The target is a membrane protein from Mycolicibacterium wolinskyi, possibly just one domain of it. The binder is a nanobody aimed at a site built mostly from loops, with some strand and helix residues.

Target sequence: MPAVLAVGTPTAAAKNGDTHVTGQGIEQTIDCNNSTLFVNGTGNQVNALGTCWAVTVQGSSNVVIADNVVNDITVYGWDQTVFFKNGAPVLVDRGRELGMTNRLDRVPA

Starting nanobody: EVQLVESGGGLVQTGDSLRLSCAASGSDISNHDMAWFRQAPGKQRELVARVKSDGGTKYADFAKVRFTISRDTAKQTVYLQMSSLRPEDTAVYYCAVEIGGPFYWGQGTQVTVSS

Co-folded model of the target and the binder:
């Protein structure tokens, strides 16, 4: 592939490191502050305020409600729920490839 | 490190029953979701049945009536009871557990159902 795209130079989006929520049954409200949010474990509930660069959820039965997601929402595992109010992230459900059920949906602000 | 070992597979005839076992070692599985998956030749691995840490269960549509997942936490073992087996149930059956986010898999046990 050429090193340079000819049409519409990809915008390098700024992001502010990583935010991690890892555990079992954690309930948290966080300010994403343009970080990538990683949620790992079982039964965690995260209310992600502000802007997340991306959201990645791995495990079982986690719930994330995000105000705004920029780049992507990626889910591994089963029974995961990610709702986002704003943004146009790419939705990637890796659990579906294994017959696992997850829910990734835009919801009203 | 958790290790899962499946057993109980084999060659059976249509209509037979078979019980698969998945023995876990190296970690306590009592508070973790576990599942059976299967993969037939040339097909994607698919969920068969899941048992949650709270005891709740979920089944694929093809398994809801004929298969039962259960857990014995004292023995650190998960079972899949299969009844009324059909040729389309022929597959390698894998046990899996989710711990801390990642999934861990056994080596699989072959189930072959002849007509």
């Amino acid at each position: 592939m050429p090193a340079v795209l000819a049409v519409g130079t990809p915008t390098a989006a700024a992001k502010n490191g990583d935010t991690h929520v890892t555990g079992q049954g954690i309930e948290q409200t966080i300010d994403c502050n343009n970080s990538t949010l990683f949620v790992n474990g079982t039964g965690n509930q995260v209310n992600a305020l502000g802007t997340c660069w991306a959201v990645t959820v791995q495990g079982s039965s986690n719930v994330v409600i995000a105000d705004n997601v920029v780049n992507d929402i990626t889910v591994y595992g089963w029974d995961q729920t990610v709702f986002f109010k704003n943004g146009a992230p790419v939705l990637v459900d890796r659990g579906r490839e294994l017959g696992m059920t997850n829910r990734l949906d835009r919801v009203p602000a | 490190e958790v290790q899962l070992v499946e057993s109980g597979g084999g060659l059976v005839q249509t209509g037979d029953s078979l019980r698969l076992s998945c023995a876990a070692s190296g970690s306590d599985i009592s508070n973790h979701d576990m599942a059976w998956f299967r993969q037939a030749p040339g097909k994607q691995r698919e969920l068969v049945a899941r048992v949650k840490s709270d005891g709740g269960t979920k089944y694929a549509d093809f398994a809801k009536v004929r298969f039962t997942i259960s857990r014995d936490t004292a023995k650190q073992t998960v079972y899949l009871q299969m009844s009324s087996l059909r040729p389309e149930d022929t597959a390698v059956y894998y046990c899996a557990v989710e711990i801390g986010g990642p999934f861990y898999w056994g080596q699989g046990t072959q189930v072959t159902v002849s007509s």

Numbering runs sequentially along each chain, without an antibody scheme. At the start, the target's Trp78 is surrounded by binder residues Asp33, Ala35, Phe37, Arg50 and Phe103. The target's Asp79 forms salt bridges with binder Arg50 and Lys52, while its Leu98 and Met100 meet the nanobody framework.

All structures and outcomes here come from computation, not measurement. Each candidate is compared with the working design, meaning the best one so far.

## Candidate 1: Gly101Leu

Gly101Leu is predicted to bind far worse. The binder's Gly101, in CDR3, only grazes target Gly41, Gln58 and Gly59, and with leucine there is no reliable pose. There may be no room for a side chain, or the loop may need glycine's backbone freedom.

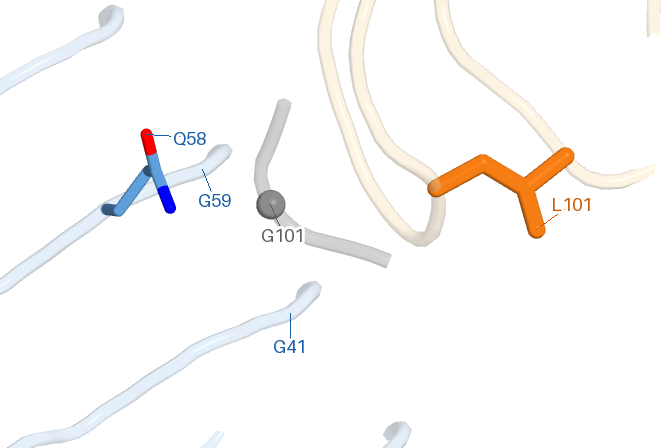
Gly101Leu laid onto the earlier pose near target Gly41, Gln58 and Gly59, with the old side chain gray, the new one orange and target residues blue. Each close-up shows one of several predicted models, with close polar atoms joined by dashes; only those that persist from model to model count as bonds in the text.

## Candidate 2: Phe103Asn

With Phe103Asn, predicted affinity is much lower. This CDR3 phenylalanine rests against target Gly77, Trp78 and Met100, while the asparagine variant cannot be placed with confidence. A small polar amide is probably a poor substitute for a ring on this largely nonpolar patch.

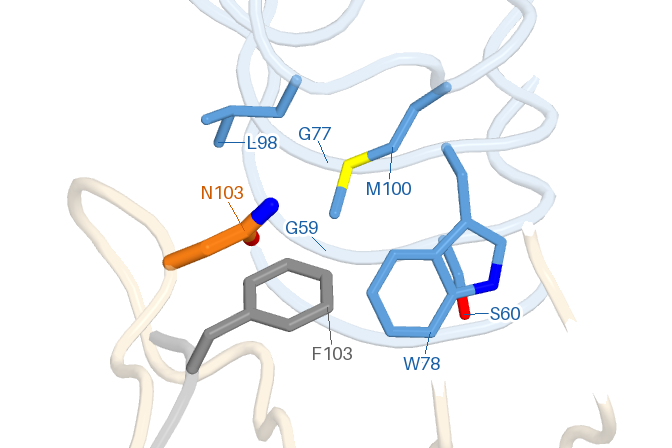
Phe103Asn, with target residues including Gly77, Trp78 and Met100.

## Candidate 3: Ala35Gly

Ala35Gly comes out ahead in the prediction. The binder's Ala35, in CDR1, presses against target Trp78, whereas glycine only brushes it. Less contact can help if the methyl group was crowding the indole ring, which is a plausible reading here. The change joins the working design.

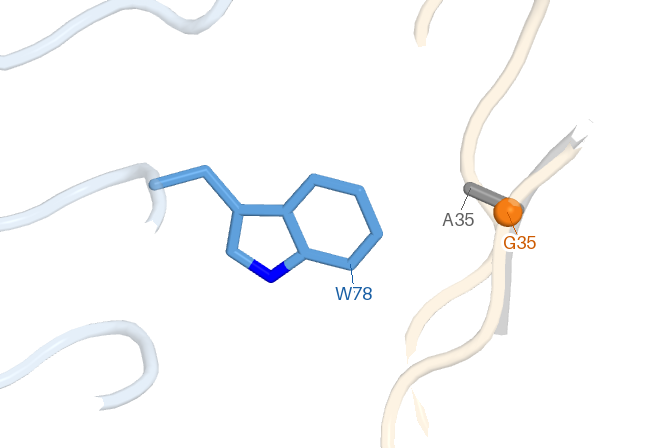
Ala35Gly beside target Trp78.

## Candidate 4: Phe103Leu

Phe103Leu falls far behind in the prediction. In the working design, Phe103 contacts target Gly59 as well as Gly77, Trp78 and Met100. Leucine keeps the hydrophobic character but yields no dependable pose, suggesting that the ring's size or flat shape also matters.

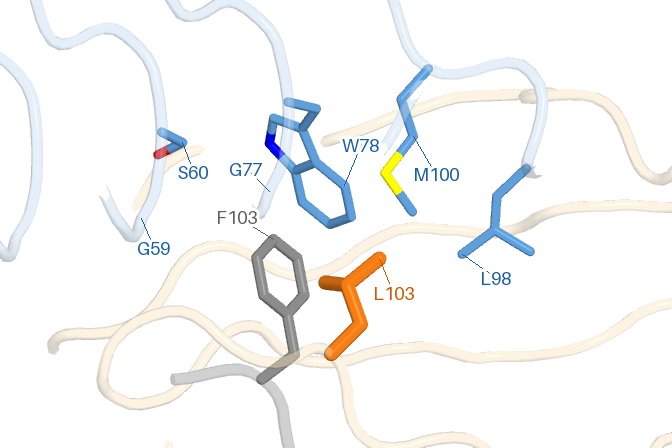
Phe103Leu, with target residues including Gly59, Gly77, Trp78 and Met100.

## Candidate 5: Phe103Arg

Predicted affinity drops sharply with Phe103Arg, and no convincing complex replaces the old one. Arginine can stack on tryptophan, but here it would probably bury a charge where phenylalanine meets target Trp78 and Met100.

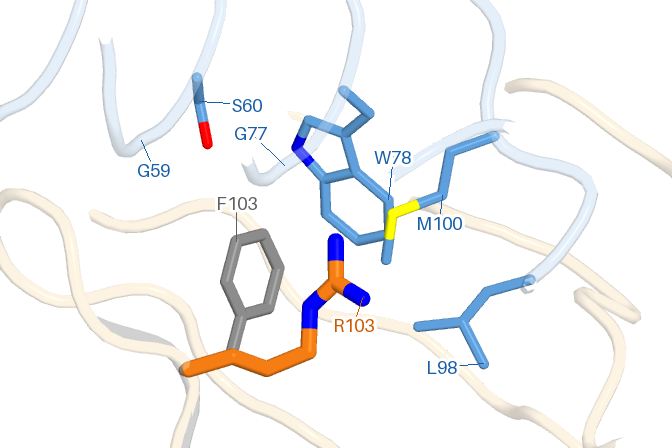
Phe103Arg laid onto the earlier pose, near target Gly77, Trp78 and Met100.

## Candidate 6: Lys52Gln

Lys52Gln is predicted to bind much worse. The binder's Lys52, in CDR2, forms a salt bridge with target Asp79, and the neutral glutamine leaves the pose uncertain. Losing positive charge near that aspartate may contribute, though this candidate cannot show that the bridge itself is required.

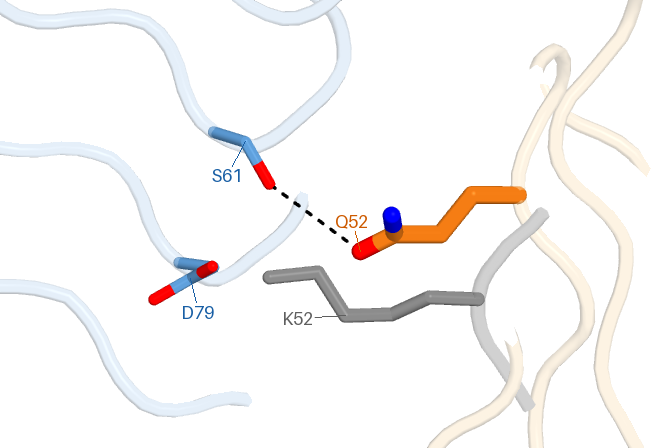
Lys52Gln near target Ser61 and Asp79.

## Candidate 7: Asp33Asn

Asp33Asn comes out behind in the prediction. The binder's Asp33, in CDR1, lies against target Trp78. Asparagine keeps that contact and adds a hydrogen bond to target Ser60, so the contacts do not explain the decline. An extra hydrogen bond is no guarantee of improvement.

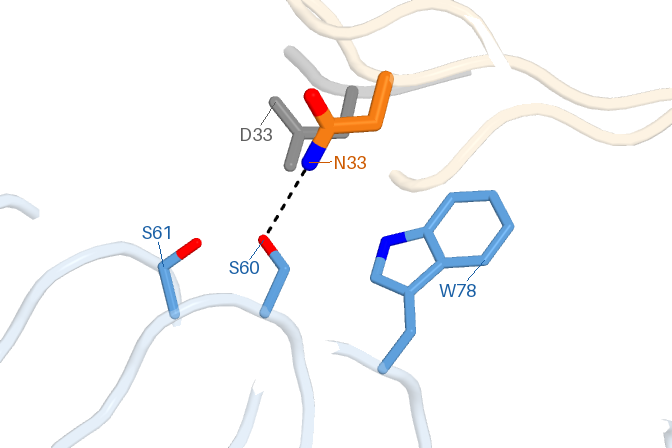
Asp33Asn with target Ser60, Ser61 and Trp78.

## Candidate 8: Phe103Met

For Phe103Met, predicted affinity is far lower. Phenylalanine's contacts with target Gly59, Gly77, Trp78 and Met100 give way to an unresolved binding mode. Methionine is sizeable and nonpolar, but its flexible chain presumably cannot stand in for a rigid aromatic face.

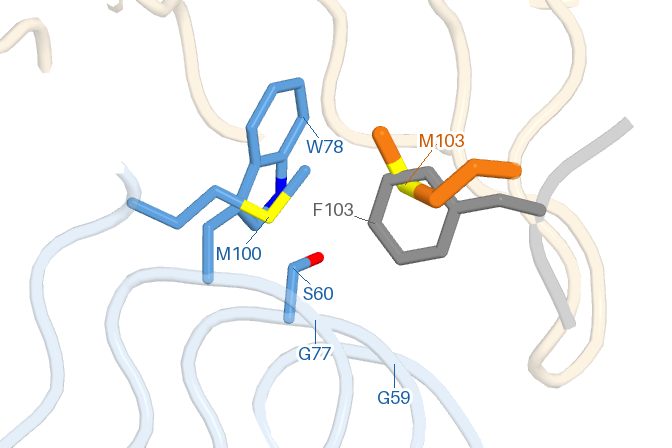
Phe103Met among target Gly59, Ser60, Gly77, Trp78 and Met100.

## Candidate 9: Asn31Phe

Asn31Phe is predicted to bind far worse. The binder's Asn31, in CDR1, makes a hydrogen bond involving backbone to target Gln24, while phenylalanine makes only glancing contact with that residue. The bulky ring may disturb the local loop geometry and offer little to a polar neighbour in return.

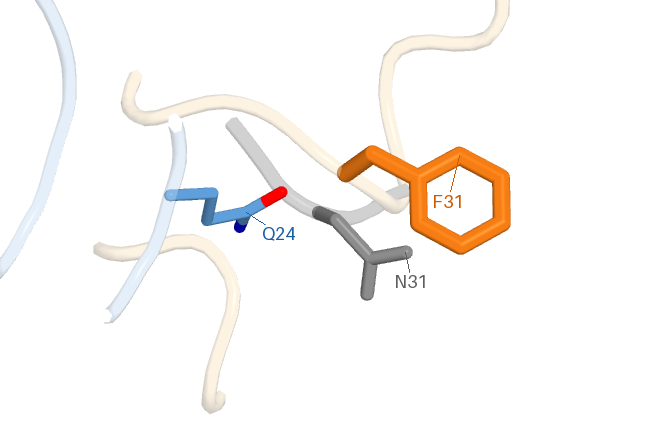
Asn31Phe beside target Gln24.

## Candidate 10: Gly101Ser

The prediction puts Gly101Ser far behind. The binder's glycine skims target Asn40, Gly41, Gln58 and Gly59, and even a small serine leaves no trustworthy pose. Taken with the leucine result, this suggests very tight clearance or a backbone conformation that favors glycine.

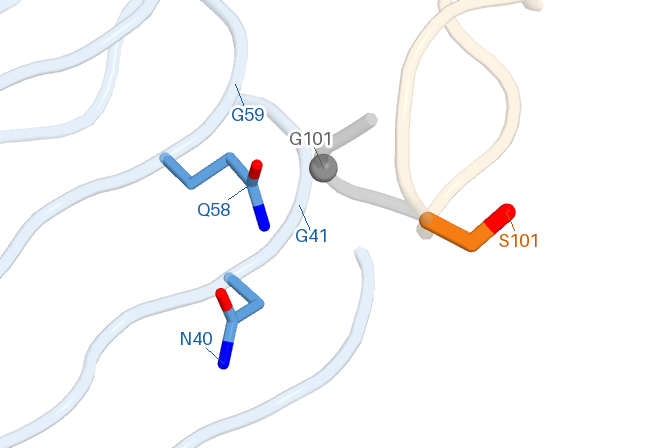
Gly101Ser laid onto the earlier pose, near target Asn40, Gly41, Gln58 and Gly59.

## Candidate 11: Ile99Asp

Ile99Asp leaves predicted affinity about the same. Neither side chain at this CDR3 position makes lasting contact with the target, which may explain the tolerance. Elsewhere, binder Lys52 loses its salt bridge to target Asp79, and binder Glu98 loses its hydrogen bond to target Ser60, with no evident net cost. The working design keeps isoleucine.

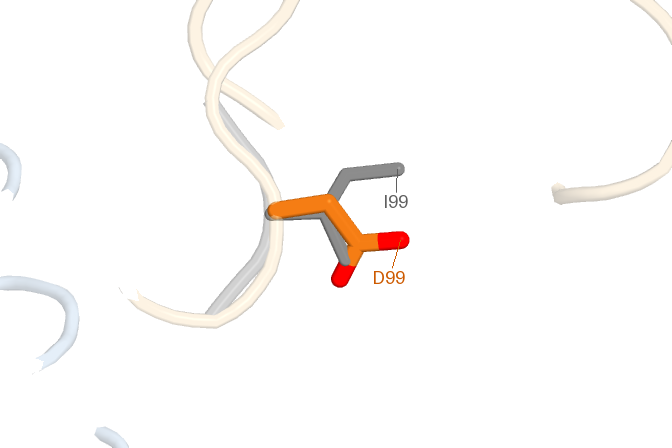
Ile99Asp, with no target residue close enough to be drawn.

## Candidate 12: Phe103Ala

Phe103Ala is predicted to bind much worse, and the nanobody finds no clear docking position. Cutting the side chain back to a methyl group would remove most of the surface it offers target Gly77, Trp78 and Met100. Like the other replacements here, this points to a need for the ring.

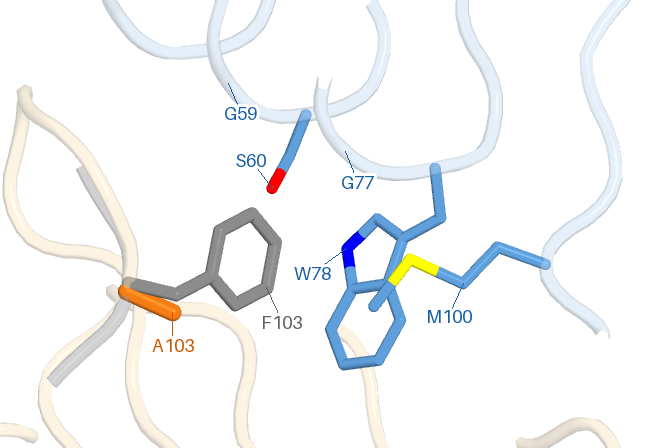
Phe103Ala laid onto the earlier pose, near target Gly77, Trp78 and Met100.

## Candidate 13: Gly35Ser

With Gly35Ser, predicted affinity falls steeply. The binder's light contact with target Trp78 is replaced by an unreliable pose. Since alanine was accommodated but ranked below glycine, serine's added hydroxyl probably brings more crowding, along with a polar group that is costly to bury.

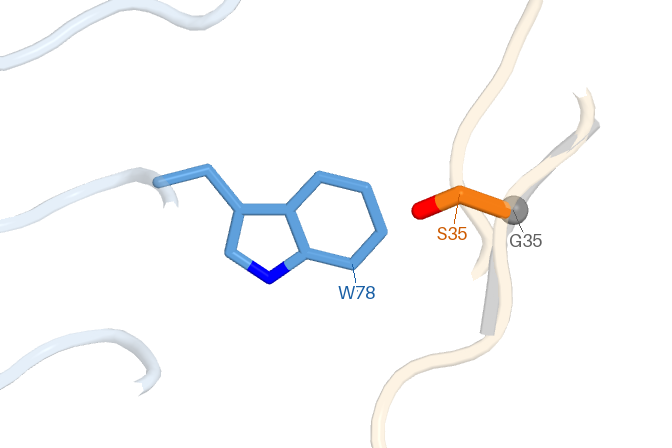
Gly35Ser laid onto the earlier pose, beside target Trp78.

## Candidate 14: Asp33Ser

Asp33Ser is predicted to bind better. Serine stays against target Trp78, as aspartate did. Because the similarly sized, neutral asparagine did worse than aspartate, smaller size is a likelier explanation than charge removal alone.

The gain comes even though binder Lys52 loses its bridge to target Asp79 and binder Pro102 loses contact with target Gln58. That bridge therefore looks dispensable, leaving the Lys52Gln result without a clear explanation. Ser33 is carried forward alongside Gly35.

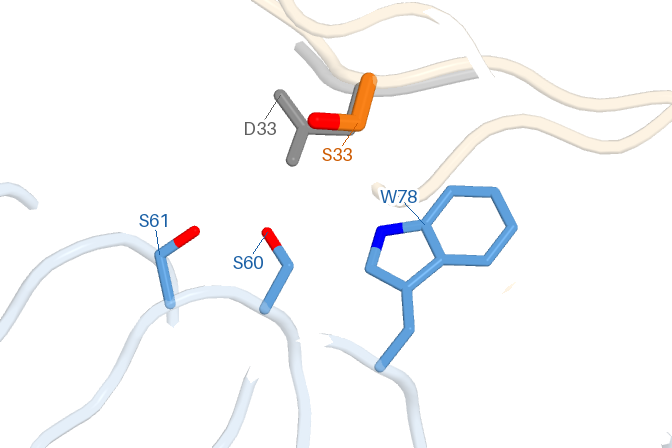
Asp33Ser with target Ser60, Ser61 and Trp78.

## Candidate 15: Glu98Asp

Glu98Asp comes out far behind in the prediction. The binder's Glu98, in CDR3, hydrogen bonds to target Thr42 and Ser60 and lies against Gly59 and Ser60. Aspartate gives no well-defined complex. It has the same charge but is a methylene shorter, so it probably cannot reach those hydroxyls.

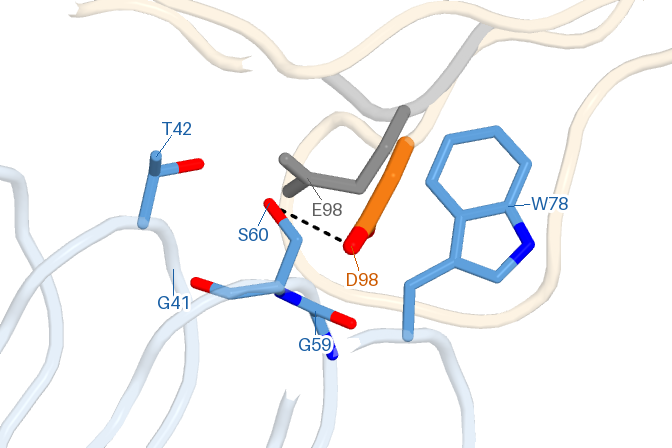
Glu98Asp, with target residues including Thr42, Gly59 and Ser60.

## Candidate 16: Gly35Asp

Predicted affinity is much lower with Gly35Asp. Where the binder's glycine just meets target Trp78, aspartate leaves no credible pose. It would likely force both bulk and charge against the indole, consistent with the preference for glycine over alanine and serine.

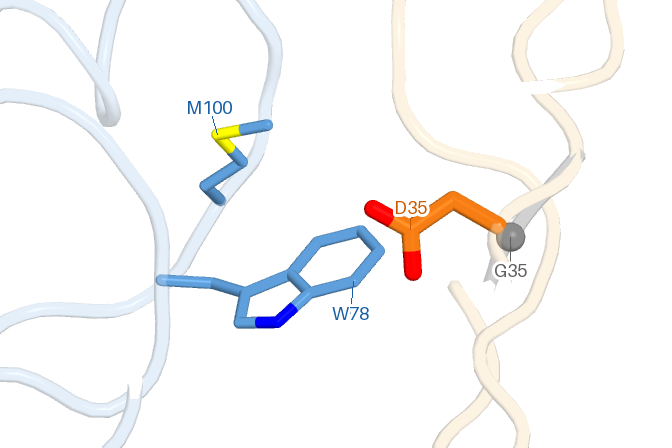
Gly35Asp laid onto the earlier pose, near target Trp78 and Met100.

## The final design and what the target wants

The best design is Asp33Ser+Ala35Gly. It is predicted to bind far better than the starting nanobody, with moderate confidence in the modelled interface.

Final sequence: EVQLVESGGGLVQTGDSLRLSCAASGSDISNHSMGWFRQAPGKQRELVARVKSDGGTKYADFAKVRFTISRDTAKQTVYLQMSSLRPEDTAVYYCAVEIGGPFYWGQGTQVTVSS

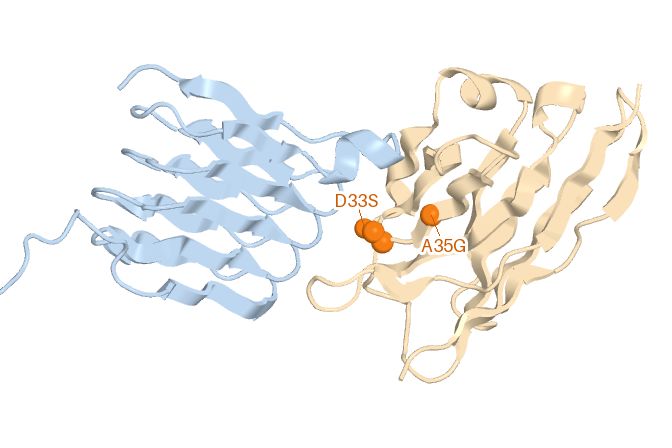
The whole final complex, with the target pale blue, the binder pale orange and side chains that differ from the start as orange spheres.

The predictions favor a binder that encloses the target's Trp78 without crowding it. That means glycine at binder position 35 and a small serine at 33, with Phe37, Leu47, Arg50 and Phe103 supplying larger surfaces. Phe103 also covers target Gly77 and Met100, and none of the replacements tried matches it, although other aromatics are untested.

Along the neighbouring target loops, the predictions favor the binder's Glu98, long enough to reach target Thr42 and Ser60, and glycine at binder position 101. Binder Asn31 and Lys52 are worth keeping, though each was tested against only a single alternative.

Other modelled contacts were never varied directly. Binder Arg50 pairs with target Asp79, and binder Lys58 hydrogen bonds to target Thr101. In the framework, Arg45 and Trp105 rest against target Leu98, Leu47 makes a backbone hydrogen bond with it, and Gln44 bonds to the backbone of target Glu97.

On the binder, the predictions argue against added bulk or polarity at 35, a side chain at 101, a shorter acid at 98, a bulky ring at 31 and a non-aromatic residue at 103.